Recognition of a profilin surface by a helical minibinder

A phenylalanine on a β-strand of profilin from Eutreptiella gymnastica offers its flat, nonpolar ring to an approaching protein, with lysines close by. The partner considered here is a 71-residue minibinder. Every structure and every effect on binding below is computed by a prediction model, and none is measured.

The target sequence is: MSWQDYVDTNLVGSGHCHYAAIIGVDGGGVWAKSEGWAIEADCPAIVEAMTKSPDDLFAAGLKLGTKKFFTIQAENNSFYGKCGTDGLAMACSKQAIVIGYHGEGPTGPNCKIVVEQIRDYLLGVGY

The starting binder is: GPSGLTLEEIEAIAQRVIERVSESEAIVEGLSDLLEEVREHDPNDPEVRDLYERLQNLREEYEREIAARNQ

Co-folded model of the target and the binder:
Amino acid sequence: MSWQDYVDTNLVGSGHCHYAAIIGVDGGGVWAKSEGWAIEADCPAIVEAMTKSPDDLFAAGLKLGTKKFFTIQAENNSFYGKCGTDGLAMACSKQAIVIGYHGEGPTGPNCKIVVEQIRDYLLGVGY
Amino acid sequence: GPSGLTLEEIEAIAQRVIERVSESEAIVEGLSDLLEEVREHDPNDPEVRDLYERLQNLREEYEREIAARNQ
Repeated sequence: MSWQDYVDTNLVGSGHCHYAAIIGVDGGGVWAKSEGWAIEADCPAIVEAMTKSPDDLFAAGLKLGTKKFFTIQAENNSFYGKCGTDGLAMACSKQAIVIGYHGEGPTGPNCKIVVEQIRDYLLGVGY
Repeated sequence: GPSGLTLEEIEAIAQRVIERVSESEAIVEGLSDLLEEVREHDPNDPEVRDLYERLQNLREEYEREIAARNQ
């Protein structure tokens, strides 16, 4: 199963993420992402927040461009935050950050669950 | 339009900010962002007004702390 298959099938295909990505913790290189999701400029900030400065992320949230995602829940190297009706879930494995984004419709708990499931699977196979 | 955050979520975030963020400037920024979220709620609701006043008072306390430190 390719990295793109995890994004397209397991994350977006779950029906709980409108967009998804998997990026590397070393430098924020994109391993796979949803077509048309312009996340590349945000990847360095995501890596910094999840791996180097998590206390501020877990307390208050994360700014990505002009949007602030307020932390709703953060534990176990995972984050879920809200910006208006949108939600952002991120979960860090050994080598990767699994990212799911939902707009209006899907609920945050389901988006967070599938992101964490993929992160846990990657940990179990050594990523 | 209405905020994506409930009053309970705003209050929980505020509590985490003042408990876990060490820099007063970052606390002020976090409280300012939350005050903007409160403004998306109904200003005629007494619970909304109460939360707004409490967060504004907290932010002012940290702003005074910053000003005192910079003297």

The phenylalanine is the target's F70. In the starting model, the binder meets it with L5 from the N-terminal loop, I13 from helix 1, and D33, L34 and E37 from helix 2. The binder's E9 and D33 form salt bridges with the target's K82 and K68, respectively, while its R16 and R20 reach toward a target helix carrying F58 and A59. Each step makes a set of swaps in the template, the best design so far, and is judged against it.

Against the target, L5I/I13M/E37V makes for a far worse predicted binder. In the template, each of these binder positions rests on the target's F70, and the variant has no reliable docked pose. The new side chains are all hydrophobic, which suggests that nonpolar character alone is not enough around the ring and that shape may matter too.

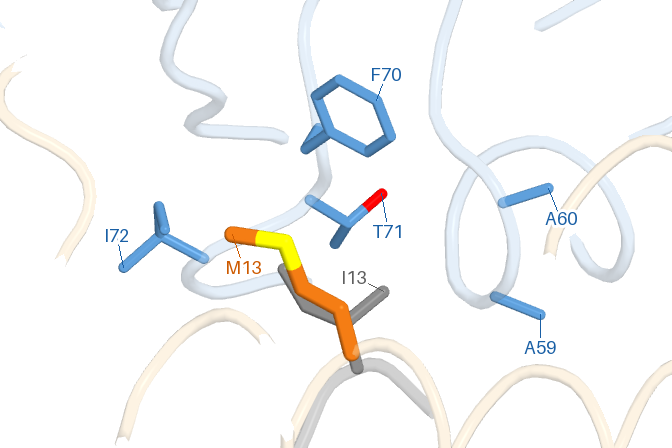
I13M near the target's F70, T71 and I72, with the old side chain gray, the new one orange and target residues blue. Here and below, any dashes link polar atoms that lie close in one sampled model; the text counts only contacts that most of the models share.

The predicted binding call for L5K/E9Q/D33E is a large loss. The binder's L5 lies against the target's F70 and K82, where a lysine would bring like charges together. Glutamine at 9 gives up the charge that pairs with K82, and glutamate at 33 lengthens the partner of K68. Any of these could explain why the model fails to settle on a complex.

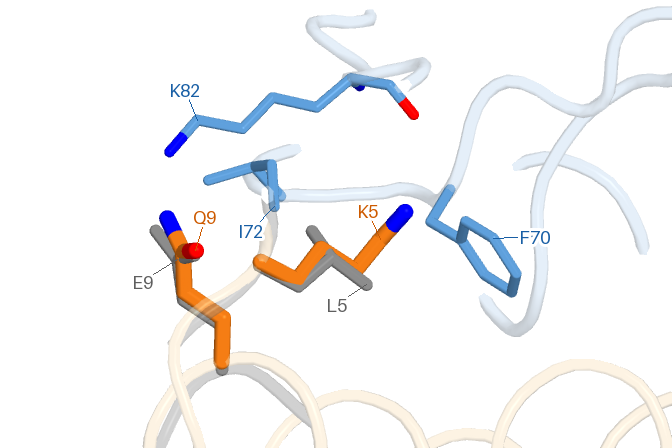
L5K and E9Q, overlaid on the template's pose, with the target's F70, I72 and K82.

For the E9Y/R16H variant, we'd expect binding to be much weaker than the template's. Tyrosine cannot keep the salt bridge from the binder's E9 to the target's K82. Histidine is unlikely to reproduce the hydrogen bonds from R16 to the target backbone at F58, A59 and T71. No dependable pose emerges to show which change matters more.

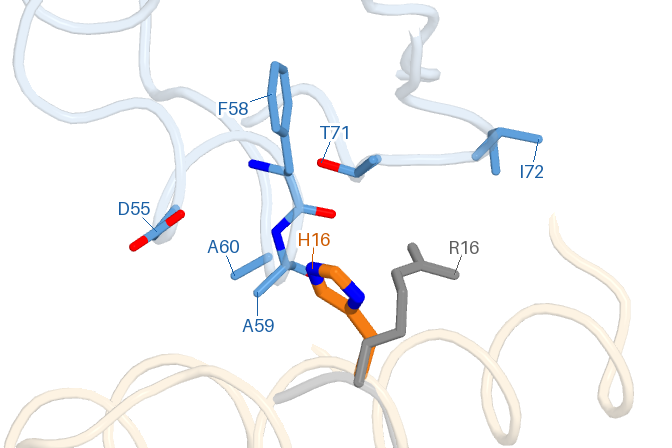
R16H, overlaid on the template's pose, with the target's F58, A59 and T71.

Against the template, the G4Q/R20M/V21H variant loses heavily on predicted affinity, and its placement is uncertain. In the template, the backbone of G4 hydrogen-bonds to the target's K82, R20 leans on F58 and A59, and V21 grazes D56 and A59. Methionine keeps a long chain at 20 but drops the positive charge, which may be unfavorable near the target's acidic D55 and D56.

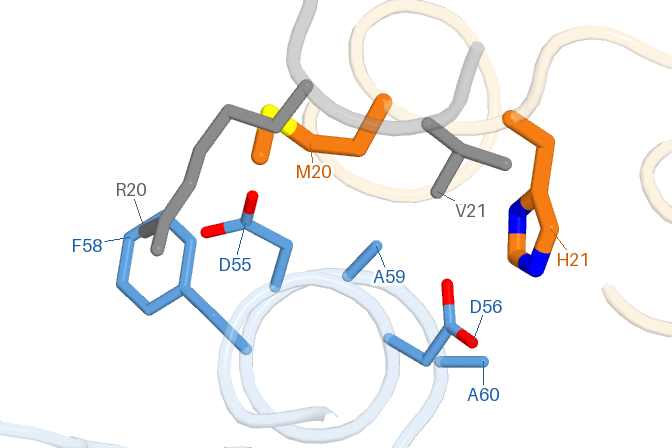
R20M and V21H with the target's D55, D56, F58 and A59.

Following R16S/D33Y, the binder is predicted to hold the target far less tightly. Serine is too short to span the distance R16 covers to the target backbone. Tyrosine at 33 removes the salt bridge with the target's K68 and brings a bulky ring toward F70. These are plausible costs, though the model offers no trustworthy complex in which to check them.

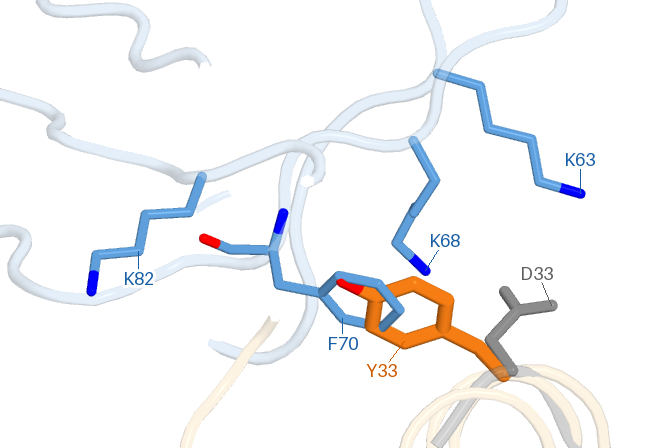
D33Y, overlaid on the template's pose, with the target's K68 and F70.

Against the target, E37F/H41N yields a much poorer binder in the model, with no well-defined pose. The binder's H41 sits in a loop and has no lasting contact with the target, so suspicion falls on E37, which lies against F70. A glutamate can cover a ring with its methylene groups while its charge stays in water, an arrangement phenylalanine cannot copy.

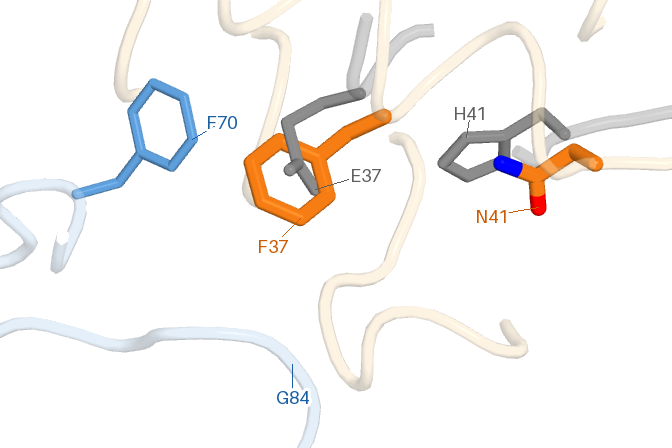
E37F and H41N with the target's F70 and G84.

The computed binding call for I13V/R20H/E37D is a steep loss. Each swap shortens a contacting side chain: the binder's I13 and E37 touch the target's F70, and R20 touches F58 and A59. Although valine and aspartate preserve the original chemistry, the variant cannot be placed with confidence, perhaps because it falls short of these surfaces.

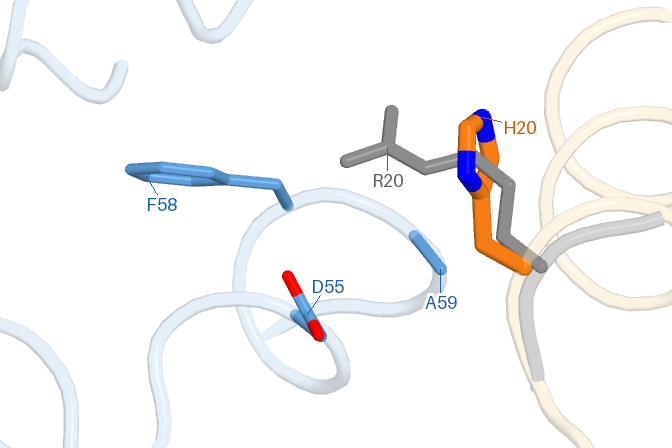
R20H, overlaid on the template's pose, with the target's D55, F58 and A59.

For the R16Y/L34I variant, we'd expect weaker binding than the template's. Tyrosine puts a rigid ring where R16 donates hydrogen bonds to the target backbone. Isoleucine moves the branch point of L34 toward the binder's main chain, which may alter its fit against the target's F70. The docking is again unresolved, and the template remains the starting design.

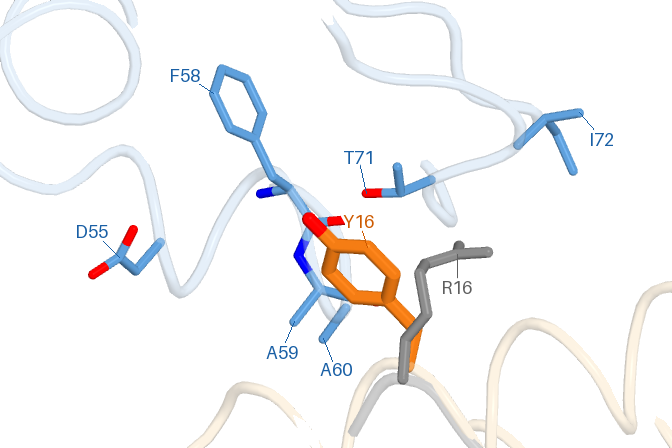
R16Y, overlaid on the template's pose, with the target's F58, A59 and T71.

Against the template, the S3G/R16N/G30M variant wins on predicted affinity. In helix 2, G30 has no steady contact, whereas M30 settles against the target's A60, K68 and F70. A flexible, nonpolar methionine seems well suited to filling the space beside the ring. N16 gives up the arginine's hydrogen bonds and rests on F58, so those bonds are evidently dispensable in this combination. G3 brushes the target's loop at G84 and T85, where S3 has no regular contact.

The binder also shifts as a whole. Its R20 gains a salt bridge with the target's D55, I13 picks up I72, and E9 moves from I72 to lie along K82, while G4 loses its hydrogen bond to K82. The gain cannot be assigned to a single swap, and all three pass into the new template.

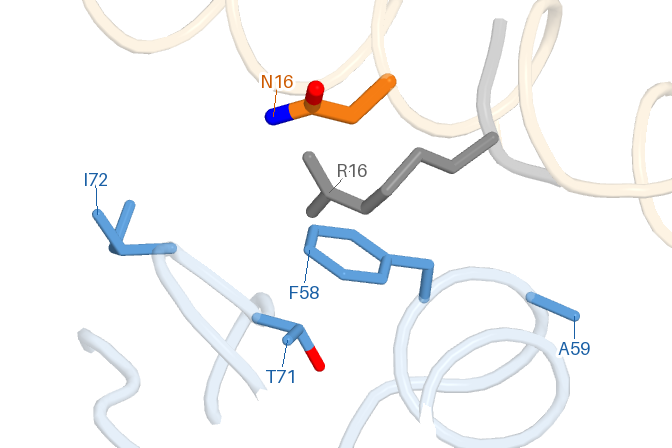
R16N with the target's F58, A59, T71 and I72.

Following P2K/L5F, the binder is expected to bind less tightly. Position 2 makes no stable contact as either proline or lysine. F5 keeps the leucine's contacts with the target's F70 and K82 and extends to C83 and G84. The contacts do not explain the loss, but they show that a wider footprint need not improve the prediction.

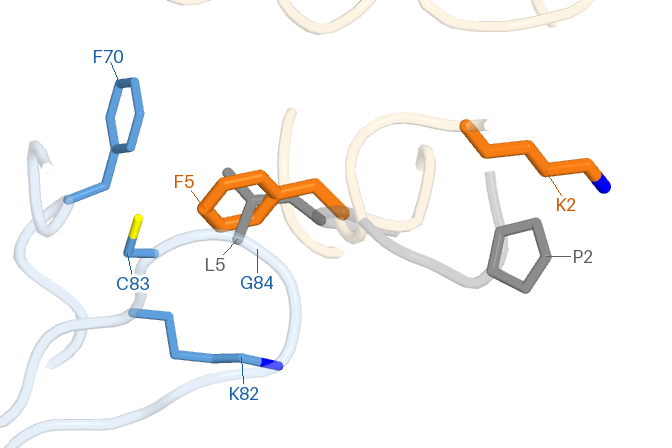
L5F and P2K with the target's F70, K82, C83 and G84.

Against the target, L5N/R20F/E37L makes for a far weaker predicted binder, without a credible pose. Asparagine puts a polar amide where L5 covers the target's F70 and K82. Phenylalanine at 20 forfeits the salt bridge to D55, and leucine at 37 replaces the glutamate beside F70 with a branched hydrocarbon. The loss may come from any of them.

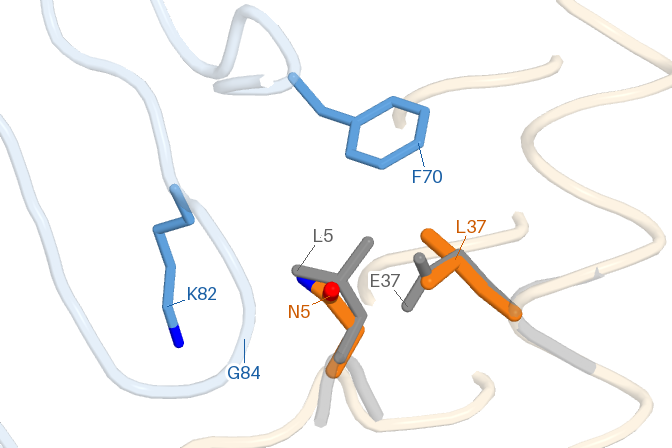
L5N and E37L, overlaid on the template's pose, with the target's F70, K82 and G84.

The modelled binding call for I13V/N16G/L34K is a large loss. Valine trims the side chain that touches the target's F70 and I72, and glycine removes the one on F58 and may loosen helix 1. Lysine at 34 brings a charge to the nonpolar contact with F70. The model finds no convincing complex, consistent with erosion of the hydrophobic center.

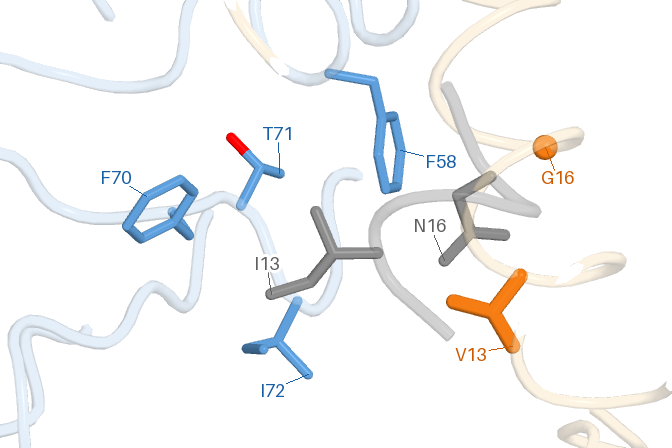
I13V and N16G, overlaid on the template's pose, with the target's F58, F70 and I72.

For the G4L/Q15R variant, we'd expect binding to be much stronger than the template's. Like the glycine before it, L4 only skims the target's G84 and T85, and position 15 in helix 1 has no steady contact before or after. The new contacts arise nearby: the binder's G3 forms a main-chain hydrogen bond with the backbone of T85, and L5 reaches G84. Replacing a flexible glycine may steady the N-terminal loop against the target, though a contribution from R15 cannot be excluded. Both swaps join the template.

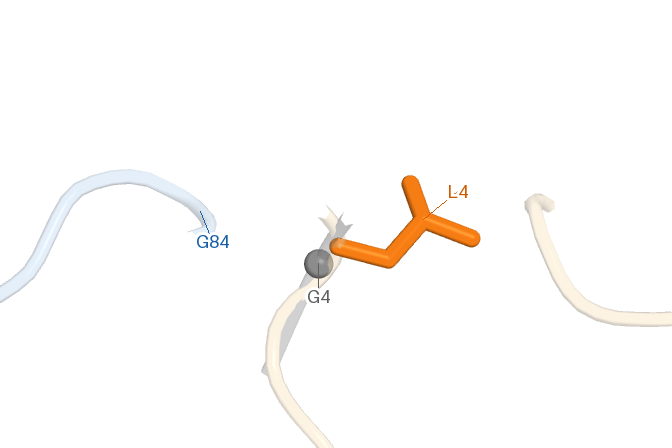
G4L beside the target's G84.

Against the template, the G3T/L4T/N16W variant loses badly on computed affinity. Two β-branched threonines enter the loop where G3 bonds to the target's T85, and they may restrict the shape it can take. Tryptophan also demands far more room than N16 occupies against F58. With no secure pose, these effects cannot be separated.

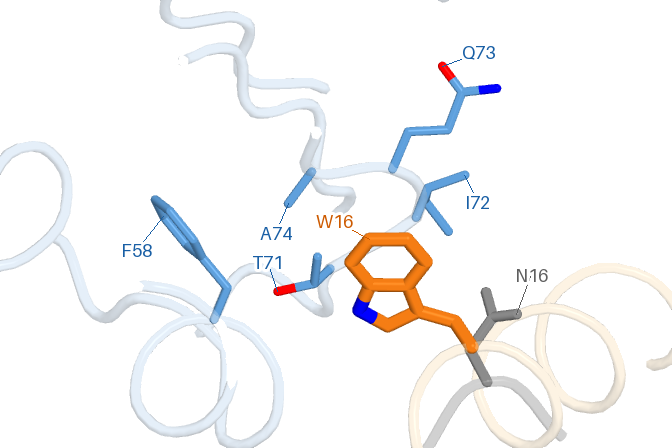
N16W with the target's F58, T71, I72 and Q73.

Following G3V/R20M/V21A, the binder is predicted to bind far less tightly, and its position is poorly defined. Valine may hinder the close backbone approach of G3 to the target's T85. Methionine cannot pair with D55 as R20 does, and alanine shrinks V21, which in this template nestles against F58 and A59. Both ends of the interface are thus altered at once.

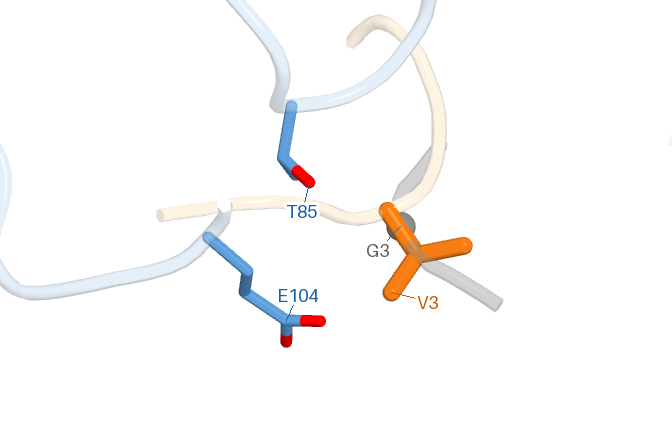
G3V, overlaid on the template's pose, with the target's T85 and E104.

Against the target, L4S/E9P/R20E gives a much worse binder by prediction, with no reliable docking. Proline removes the salt bridge from the binder's E9 to the target's K82 and may distort helix 1. Glutamate at 20 would turn attraction to D55 into repulsion. Serine at 4 could also undo any steadying of the loop by leucine.

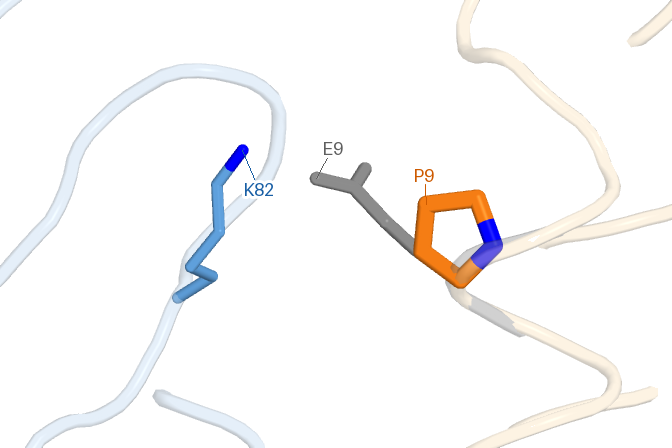
E9P, overlaid on the template's pose, with the target's K82.

The predicted binding call for E9V/N16L/E37M is a severe loss. Each swap makes a polar position nonpolar: E9 pairs with the target's K82, N16 rests on F58, and E37 borders F70. The model cannot place the variant dependably. The lost salt bridge is a likely contributor, and the added hydrophobicity does not appear to compensate.

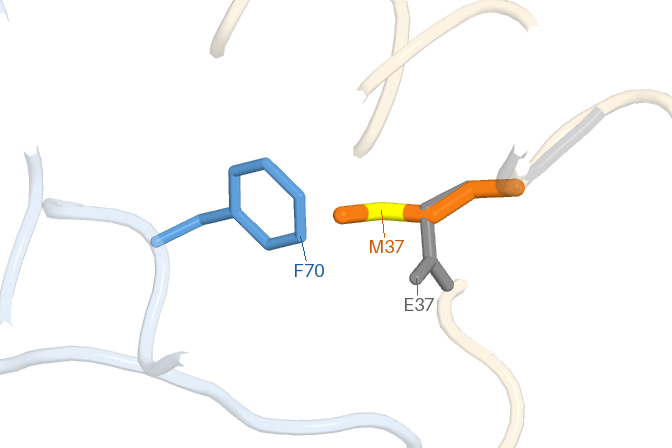
E37M, overlaid on the template's pose, with the target's F70.

The best design overall is the last template, S3G/G4L/Q15R/R16N/G30M. It is predicted to bind far better than the starting design, and its interface is modelled with confidence.

Its sequence is: GPGLLTLEEIEAIARNVIERVSESEAIVEMLSDLLEEVREHDPNDPEVRDLYERLQNLREEYEREIAARNQ

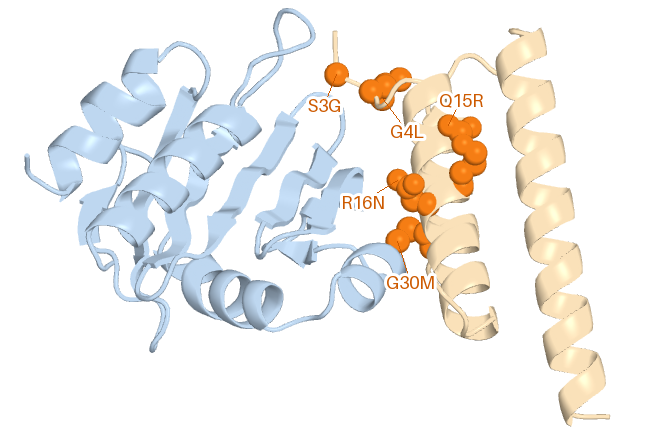
The whole final complex, with the target pale blue, the binder pale orange and the side chains that differ from the start as orange spheres.

The predictions favor a binder that surrounds the target's F70 with fitted aliphatic side chains: leucine at 5 and 34, isoleucine at 13 and methionine at 30, with glutamate at 37 alongside. Around that center they favor complementary charges, with the binder's E9, R20 and D33 facing the target's K82, D55 and K68, respectively. The target's F58 is met by a compact asparagine at 16, together with R20 and V21. In the N-terminal loop, glycine at 3 followed by leucine at 4 accompanies a backbone hydrogen bond to the target's T85.

The predictions disfavor variants that remove or reverse those charges, shorten the side chains around F70, put polar groups at 5 or 34, or place aromatic rings at 5, 16 or 37. Because every step combines swaps, these preferences describe combinations and remain inferences for any single position.